# Mutations in a minibinder against a Haloarchaeobius lipoprotein

The target is a lipoprotein from Haloarchaeobius, or possibly one domain of it.

Target sequence: MERRQVLSAACGTLPLAGCLLGSDFAVEGAETTVTEHRCIDGAETEGSVRFDGRDAVVVTGDLLLHTRCDAVNVNVFTSNAERERGKAVVEVMPVRPRGTTTSCEHCDDQPVCTYETRVTFSDRVTGVDLLHGLPDGESTDVAVEHRE

Starting binder sequence: QEKEKYEIYFDYNNDDLYAYDLDDEEIEYLRSRMRSIKKKGFEPGSRFYLNGRSFEIESFDDSVILKEV

All structures and effects reported here come from computational prediction, not from measurement.

## The binder's third strand and first helix

Against the starting binder, which serves as the parent sequence, the Y49F variant is predicted to roughly tie on affinity. Binder Tyr49, in the third strand, forms a backbone hydrogen bond with target Val76 and packs against that residue, Val27, Gly29 and Ala30. Phenylalanine lacks the hydroxyl and loses the Gly29 and Ala30 contacts, but keeps the rest. New contacts elsewhere, including a salt bridge from binder Asp23 to target Arg98, may offset the loss.

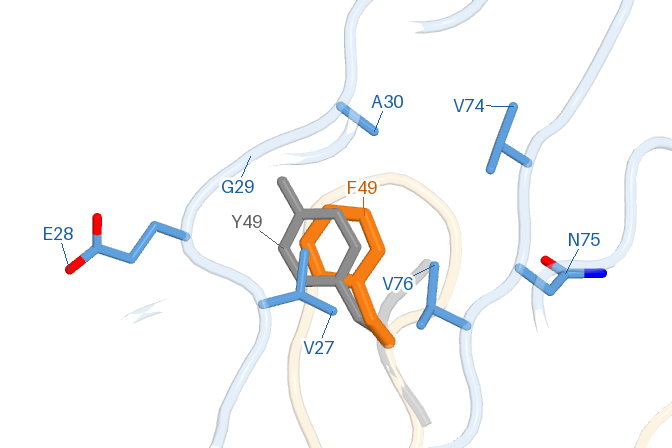
Y49F near target Val27, Gly29, Ala30 and Val76, with the old side chain in gray, the new one in orange and target residues in blue. In every panel, a dashed line is a polar contact in that particular model; the discussion ignores those that don't recur across predictions.

In the S46D variant, predicted recognition of the target is about equal to that of the parent sequence. Binder Ser46, on the same strand, rests against target Phe77. Aspartate keeps this contact, reaches Ser79 and hydrogen-bonds to the backbone of Asn80. The cost of stripping water from a carboxylate may cancel the benefit.

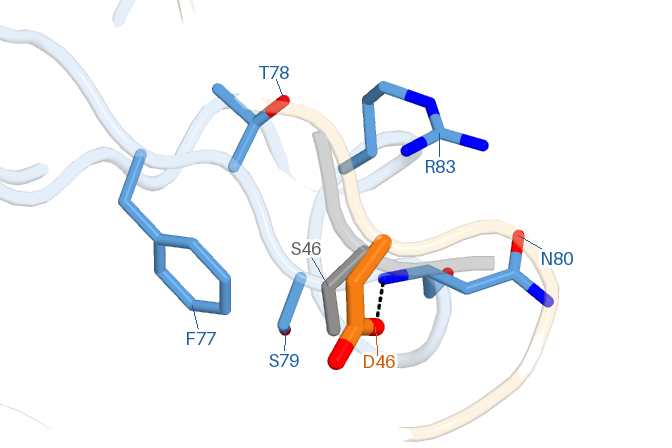
S46D near target Phe77, Ser79 and Asn80.

E25D makes essentially no difference to predicted binding. In the binder's first helix, Glu25 lies against target Val95, whereas the shorter aspartate meets target Arg98 and forms a salt bridge. The exchange of a packing contact for a charge pair appears to be an even one.

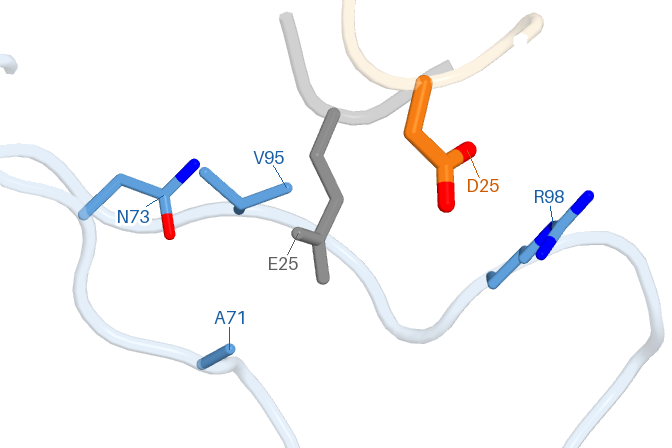
E25D near target Val95 and Arg98.

The Y29F variant is expected to bind about as tightly as the parent sequence. Binder Tyr29, a turn further along the helix, hydrogen-bonds to target Asn75 and Glu91 and packs on Asn75 and Met93. Phenylalanine retains only the packing, which suggests that the hydrogen bonds add little here.

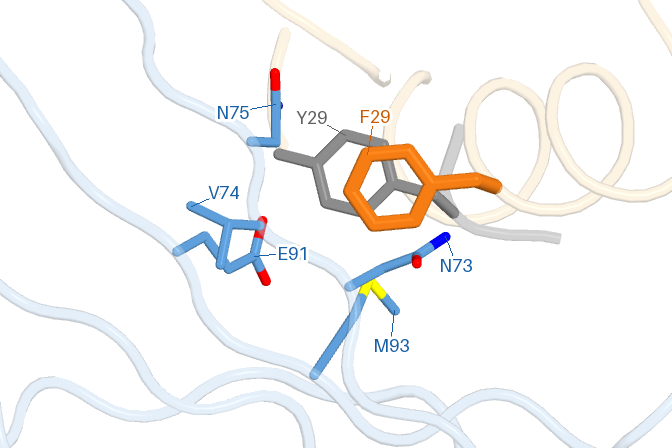
Y29F near target Asn75, Glu91 and Met93.

## The entry to the third strand

Consider G45A/R47M, which greatly worsens predicted binding. In the parent sequence, the backbone of binder Gly45, in the loop before the strand, hydrogen-bonds to target Arg83. Binder Arg47 pairs with the backbone of target Thr78 and lies against Arg83 despite their like charges. The variant has no reliably modelled position on the target, so its contacts cannot be interpreted. Alanine may restrict a loop that needs glycine's flexibility, or methionine may suit this polar site poorly, but neither mutation is tested alone.

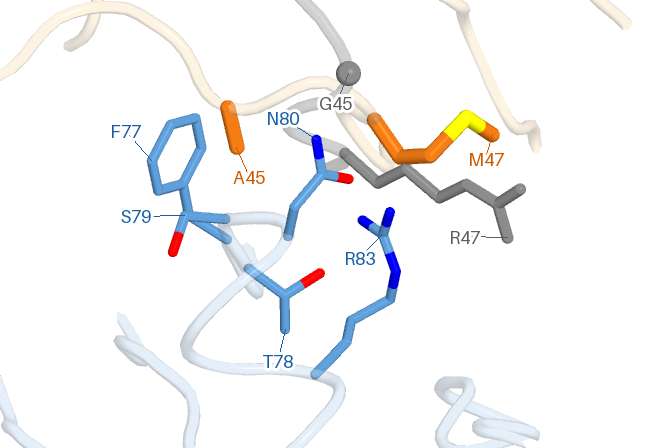
G45A/R47M, laid onto the parent sequence's pose, near target Thr78 and Arg83.

Against the parent sequence, S32A/S46A comes out about level in predicted affinity. Binder Ser32, in the helix, only grazes target Ser139, and alanine there has no lasting contact. Binder Ala46 gives up the packing on target Phe77 and merely brushes Thr78, Ser79, Asn80 and Arg83. Neither serine seems essential, although new contacts, such as a salt bridge from binder Glu25 to target Arg98, could mask a small cost.

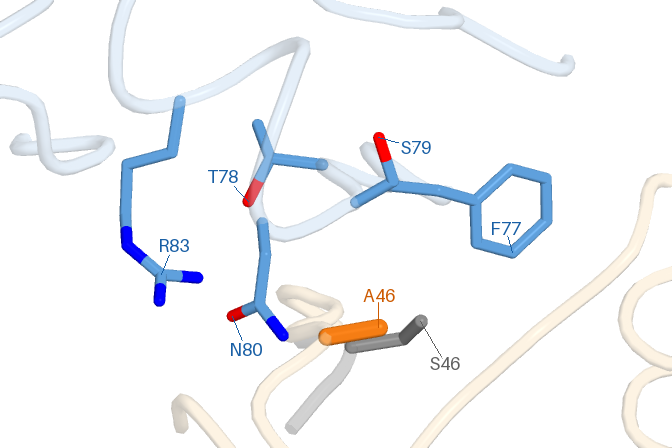
S46A, from the S32A/S46A design, near target Phe77, Thr78, Ser79 and Asn80.

## The helix and the margins of the interface

In the E28A variant, modelled recognition roughly matches that of the parent sequence. Neither glutamate nor alanine at this binder helix position holds a contact with the target, so the charge appears dispensable. Binder Glu25 gains a hydrogen bond to target Asn73 without evident benefit.

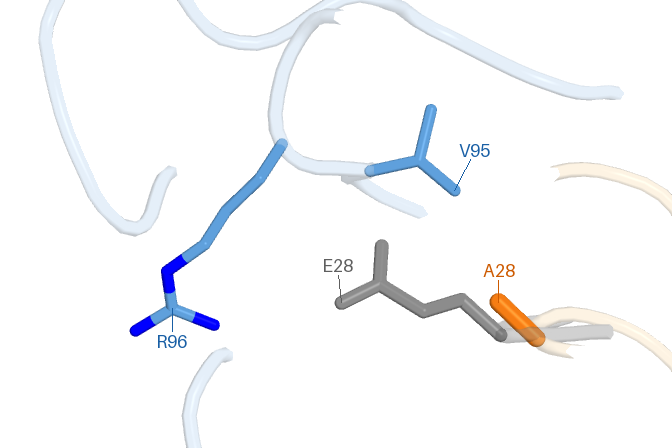
E28A with target Val95 and Arg96.

R33H leaves predicted binding about the same. Binder Arg33 extends from the helix to form a salt bridge with target Glu91. The shorter, mostly neutral histidine packs on target Met93 instead, which may make up for the missing charge pair.

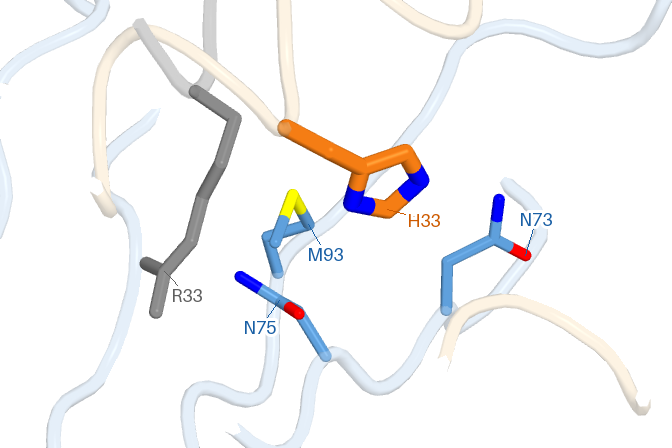
R33H near target Asn75 and Met93, with the old binder laid onto the new pose.

The N51Q variant is modelled as binding about as tightly as the parent sequence. Binder Asn51, in the loop after the third strand, lightly touches target Asn73 and Val74, and the longer glutamine only skims Asn73. Contacts gained elsewhere, including a salt bridge between binder Lys39 and target Glu138, bring no net improvement.

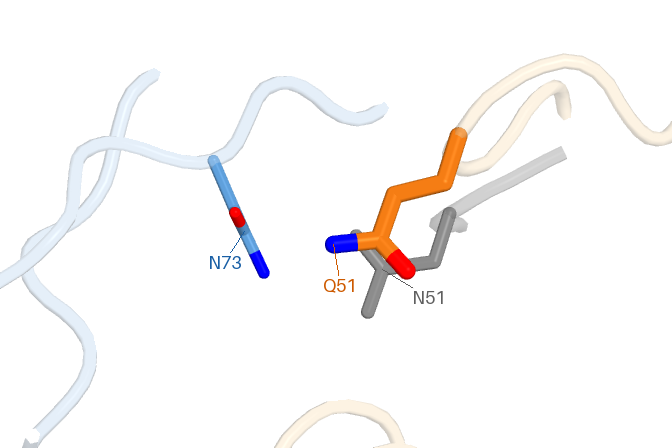
N51Q beside target Asn73.

Consider I57V, which tends to leave predicted binding alone. Binder position 57, in the fourth strand, makes no persistent target contact with either residue, and the fold apparently tolerates the slightly smaller side chain. With no mutation yet retained, the starting binder remains the parent sequence.

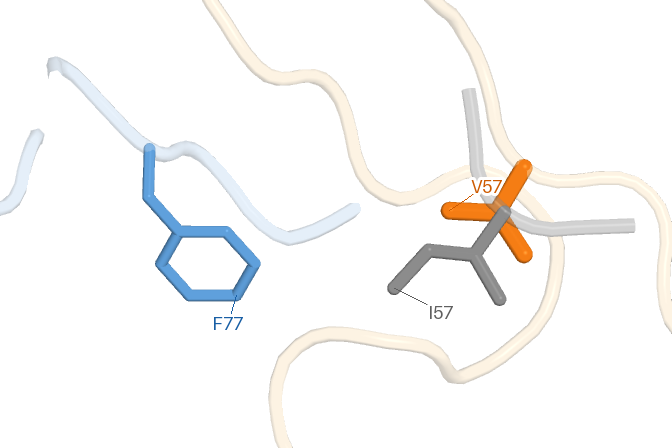
I57V with target Phe77.

## The end of the helix and the adjoining loop

Against the parent sequence, K40Y wins on predicted affinity by a large margin. Binder Lys40, at the end of the helix, forms a salt bridge with target Asp141, whereas tyrosine packs on target Phe77 and Val89. Covering this hydrophobic patch with an aromatic ring is plausibly worth more than a flexible surface charge pair.

The wider interface also adjusts. Binder Asp23 and Glu25 both form salt bridges with target Arg98. Binder Gly45 loses its hydrogen bond to target Arg83, and binder Arg47 no longer has its charge close to that arginine, which may relieve repulsion. K40Y is carried forward into the parent sequence.

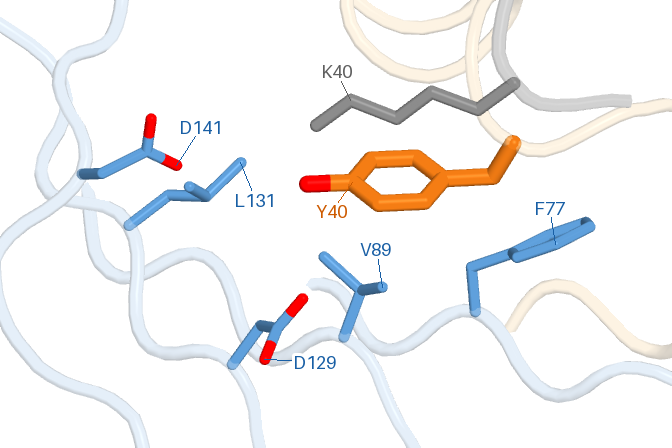
K40Y near target Phe77, Val89 and Asp141, with the old binder laid onto the new pose.

In the E43K/F48A variant, predicted recognition is improved over the parent sequence. Binder Glu43, in the loop, scarcely reaches target Ser79 and Ala81, while lysine packs on Ser79 and forms a salt bridge with target Glu84. On the strand, binder Phe48 covers target Asn75, Val76 and Phe77, and alanine keeps only the Phe77 contact. Binder Ser36 now reaches target Phe77, and binder Tyr40 reaches target Leu131. The charge reversal may complement Glu84, and the smaller residue may let the helix settle closer, but their contributions cannot be separated. Both mutations join the parent sequence.

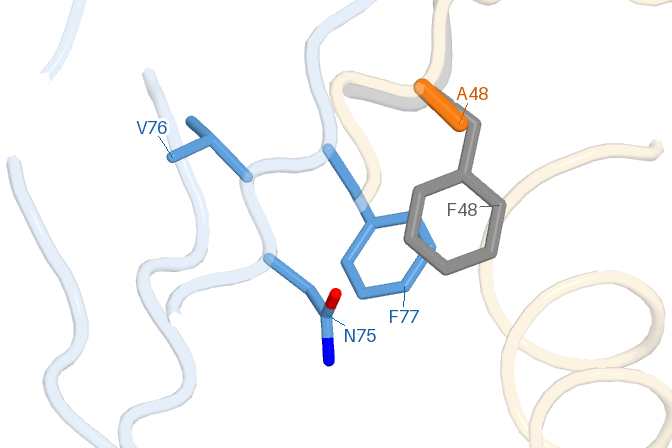
F48A, from the E43K/F48A design, near target Asn75, Val76 and Phe77.

S36F makes predicted binding neither clearly stronger nor weaker. Binder Ser36, in the helix, touches target Phe77, and phenylalanine extends the packing to Glu91 and Leu131. However, binder Tyr40 loses its contacts with Phe77 and Leu131, so the rings seem to compete for the same surface. Ser36 is retained.

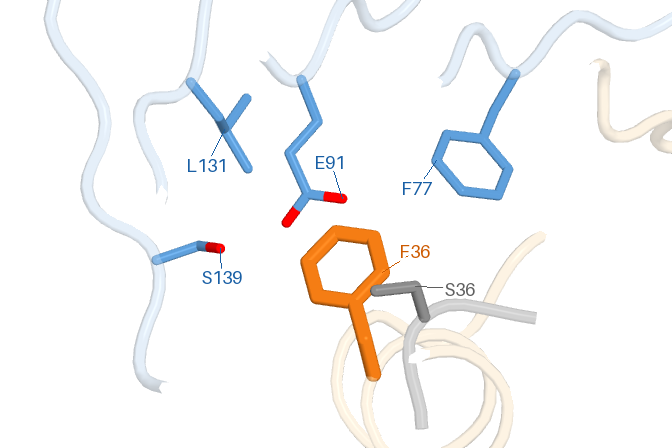
S36F near target Phe77, Glu91 and Leu131.

The F42Y variant is predicted to bind more tightly than the parent sequence. In this background, neither residue at binder loop position 42 contacts the target consistently, but binder Pro44 gains a backbone hydrogen bond with target Asn80. The added hydroxyl may act indirectly by favoring a loop shape that fits the target. F42Y is carried forward.

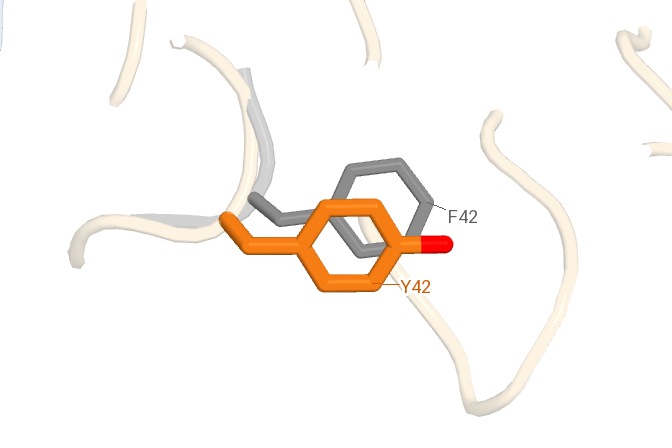
F42Y, with no target residue close enough to be drawn.

## The third strand and an outlying loop

Consider Y49F in this updated parent sequence, where it greatly worsens predicted binding. Binder Phe49 keeps tyrosine's packing on target Val27, Gly29, Ala30 and Val76, as well as the backbone hydrogen bond, so the local contacts do not explain the result. Further away, binder Tyr42 gains contact with target Phe77, but binder Ser36 and Tyr40 lose theirs, and the salt bridge from binder Arg35 to target Glu138 disappears. Because the same mutation is neutral in the starting binder, the hydroxyl's value seems to depend on the surrounding sequence.

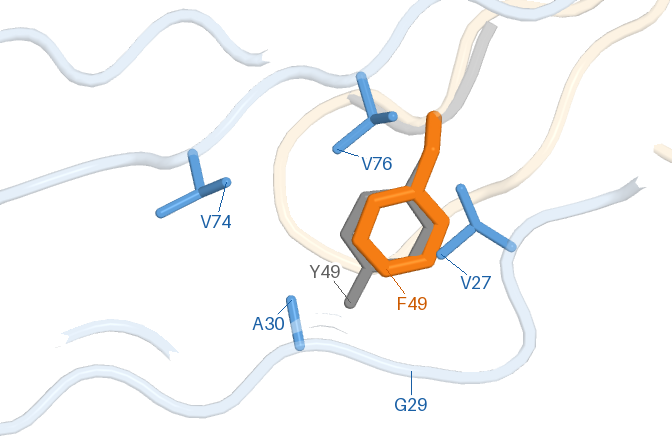
Y49F near target Val27, Gly29, Ala30 and Val76.

Against the parent sequence, Y20H loses on predicted affinity. Binder position 20 lies in a loop and has no sustained target contact as either tyrosine or histidine. The contacts leave this loss unexplained, though an effect on the binder's own fold is possible.

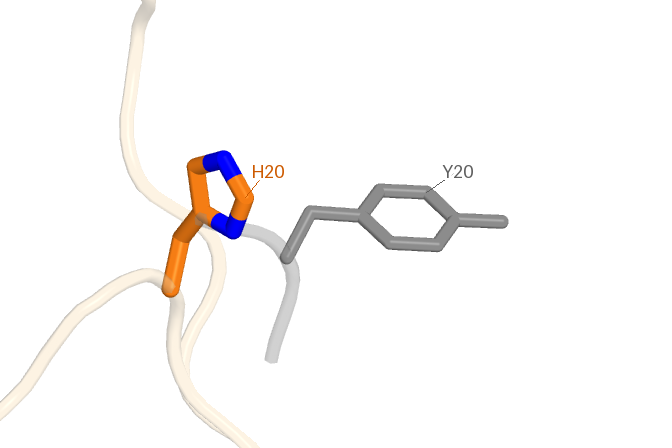
Y20H, with no target residue near enough to be shown.

In the S46D/Y49F variant, predicted recognition is far poorer than in the parent sequence. Binder Ser46 makes only glancing contact with target Thr78 and Ser79, while aspartate packs on and hydrogen-bonds to Ser79. Binder Phe49 keeps its contacts with target Val27 and Val76 but leaves Gly29 and Ala30. Again, binder Ser36 and Tyr40 disengage from target Phe77, and binder Arg35 from target Glu138, which now pairs with binder Lys39. Y49F alone causes a large loss in this background, and S46D does not rescue it.

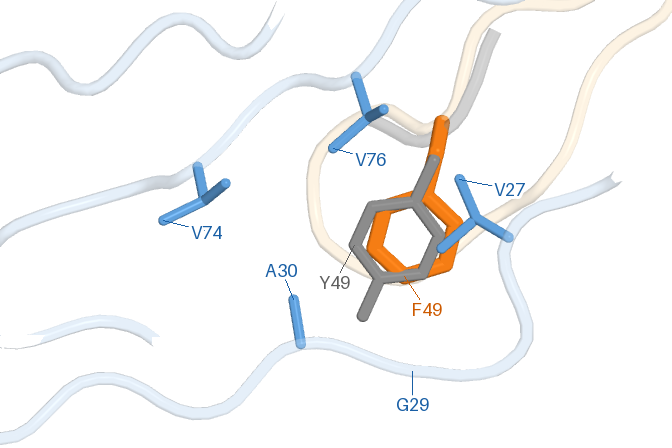
Y49F, from the S46D/Y49F design, near target Val27, Gly29, Ala30 and Val76.

## What the target asks of a binder

The best design carries K40Y/F42Y/E43K/F48A. It has a confidently modelled interface and is predicted to bind far better than the starting binder.

Final binder sequence: QEKEKYEIYFDYNNDDLYAYDLDDEEIEYLRSRMRSIKKYGYKPGSRAYLNGRSFEIESFDDSVILKEV

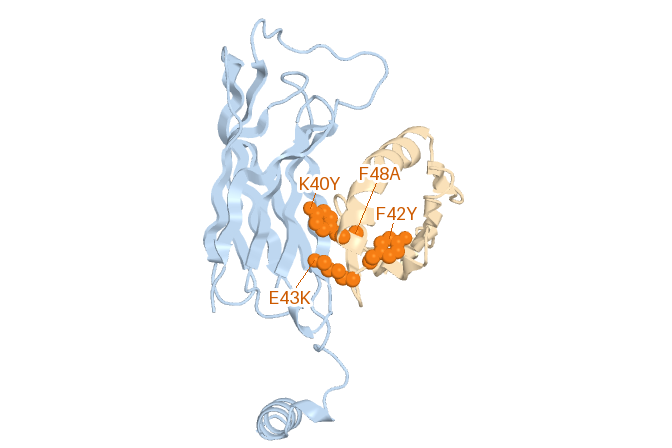
The whole final complex, with the target in pale blue, the binder in pale orange and the side chains that differ from the start as orange spheres.

The predictions favor a binder that pairs its backbone with the target's strand and covers the hydrophobic surface around target Phe77. Binder Arg47, Tyr49 and Asn51 supply the pairing, to target Thr78, Val76 and Val74 respectively. An aromatic residue at binder position 40 covers target Phe77 and Val89, with binder Ser36, Ile37, Ala48 and Leu50 also gathered around Phe77. Small side chains suffice at positions 36 and 48.

In the binder's loop, the predictions favor tyrosine at position 42, a backbone that meets target Asn80 through Pro44 and Gly45, and lysine at position 43 facing target Glu84, although that lysine is tested only together with Ala48. Complementary charges line the margins, with binder Asp23 and Glu25 at target Arg98, binder Arg35 at target Glu138, and binder Arg47 at target Asp24. Binder positions 25, 28, 29, 32, 33, 46, 51 and 57 tolerate the substitutions tried in the starting background.

The predictions argue against G45A/R47M, against Y20H, and against removing the hydroxyl of binder Tyr49 once the other mutations are in place. Extra bulk at binder position 36 brings no predicted gain, apparently because it displaces Tyr40.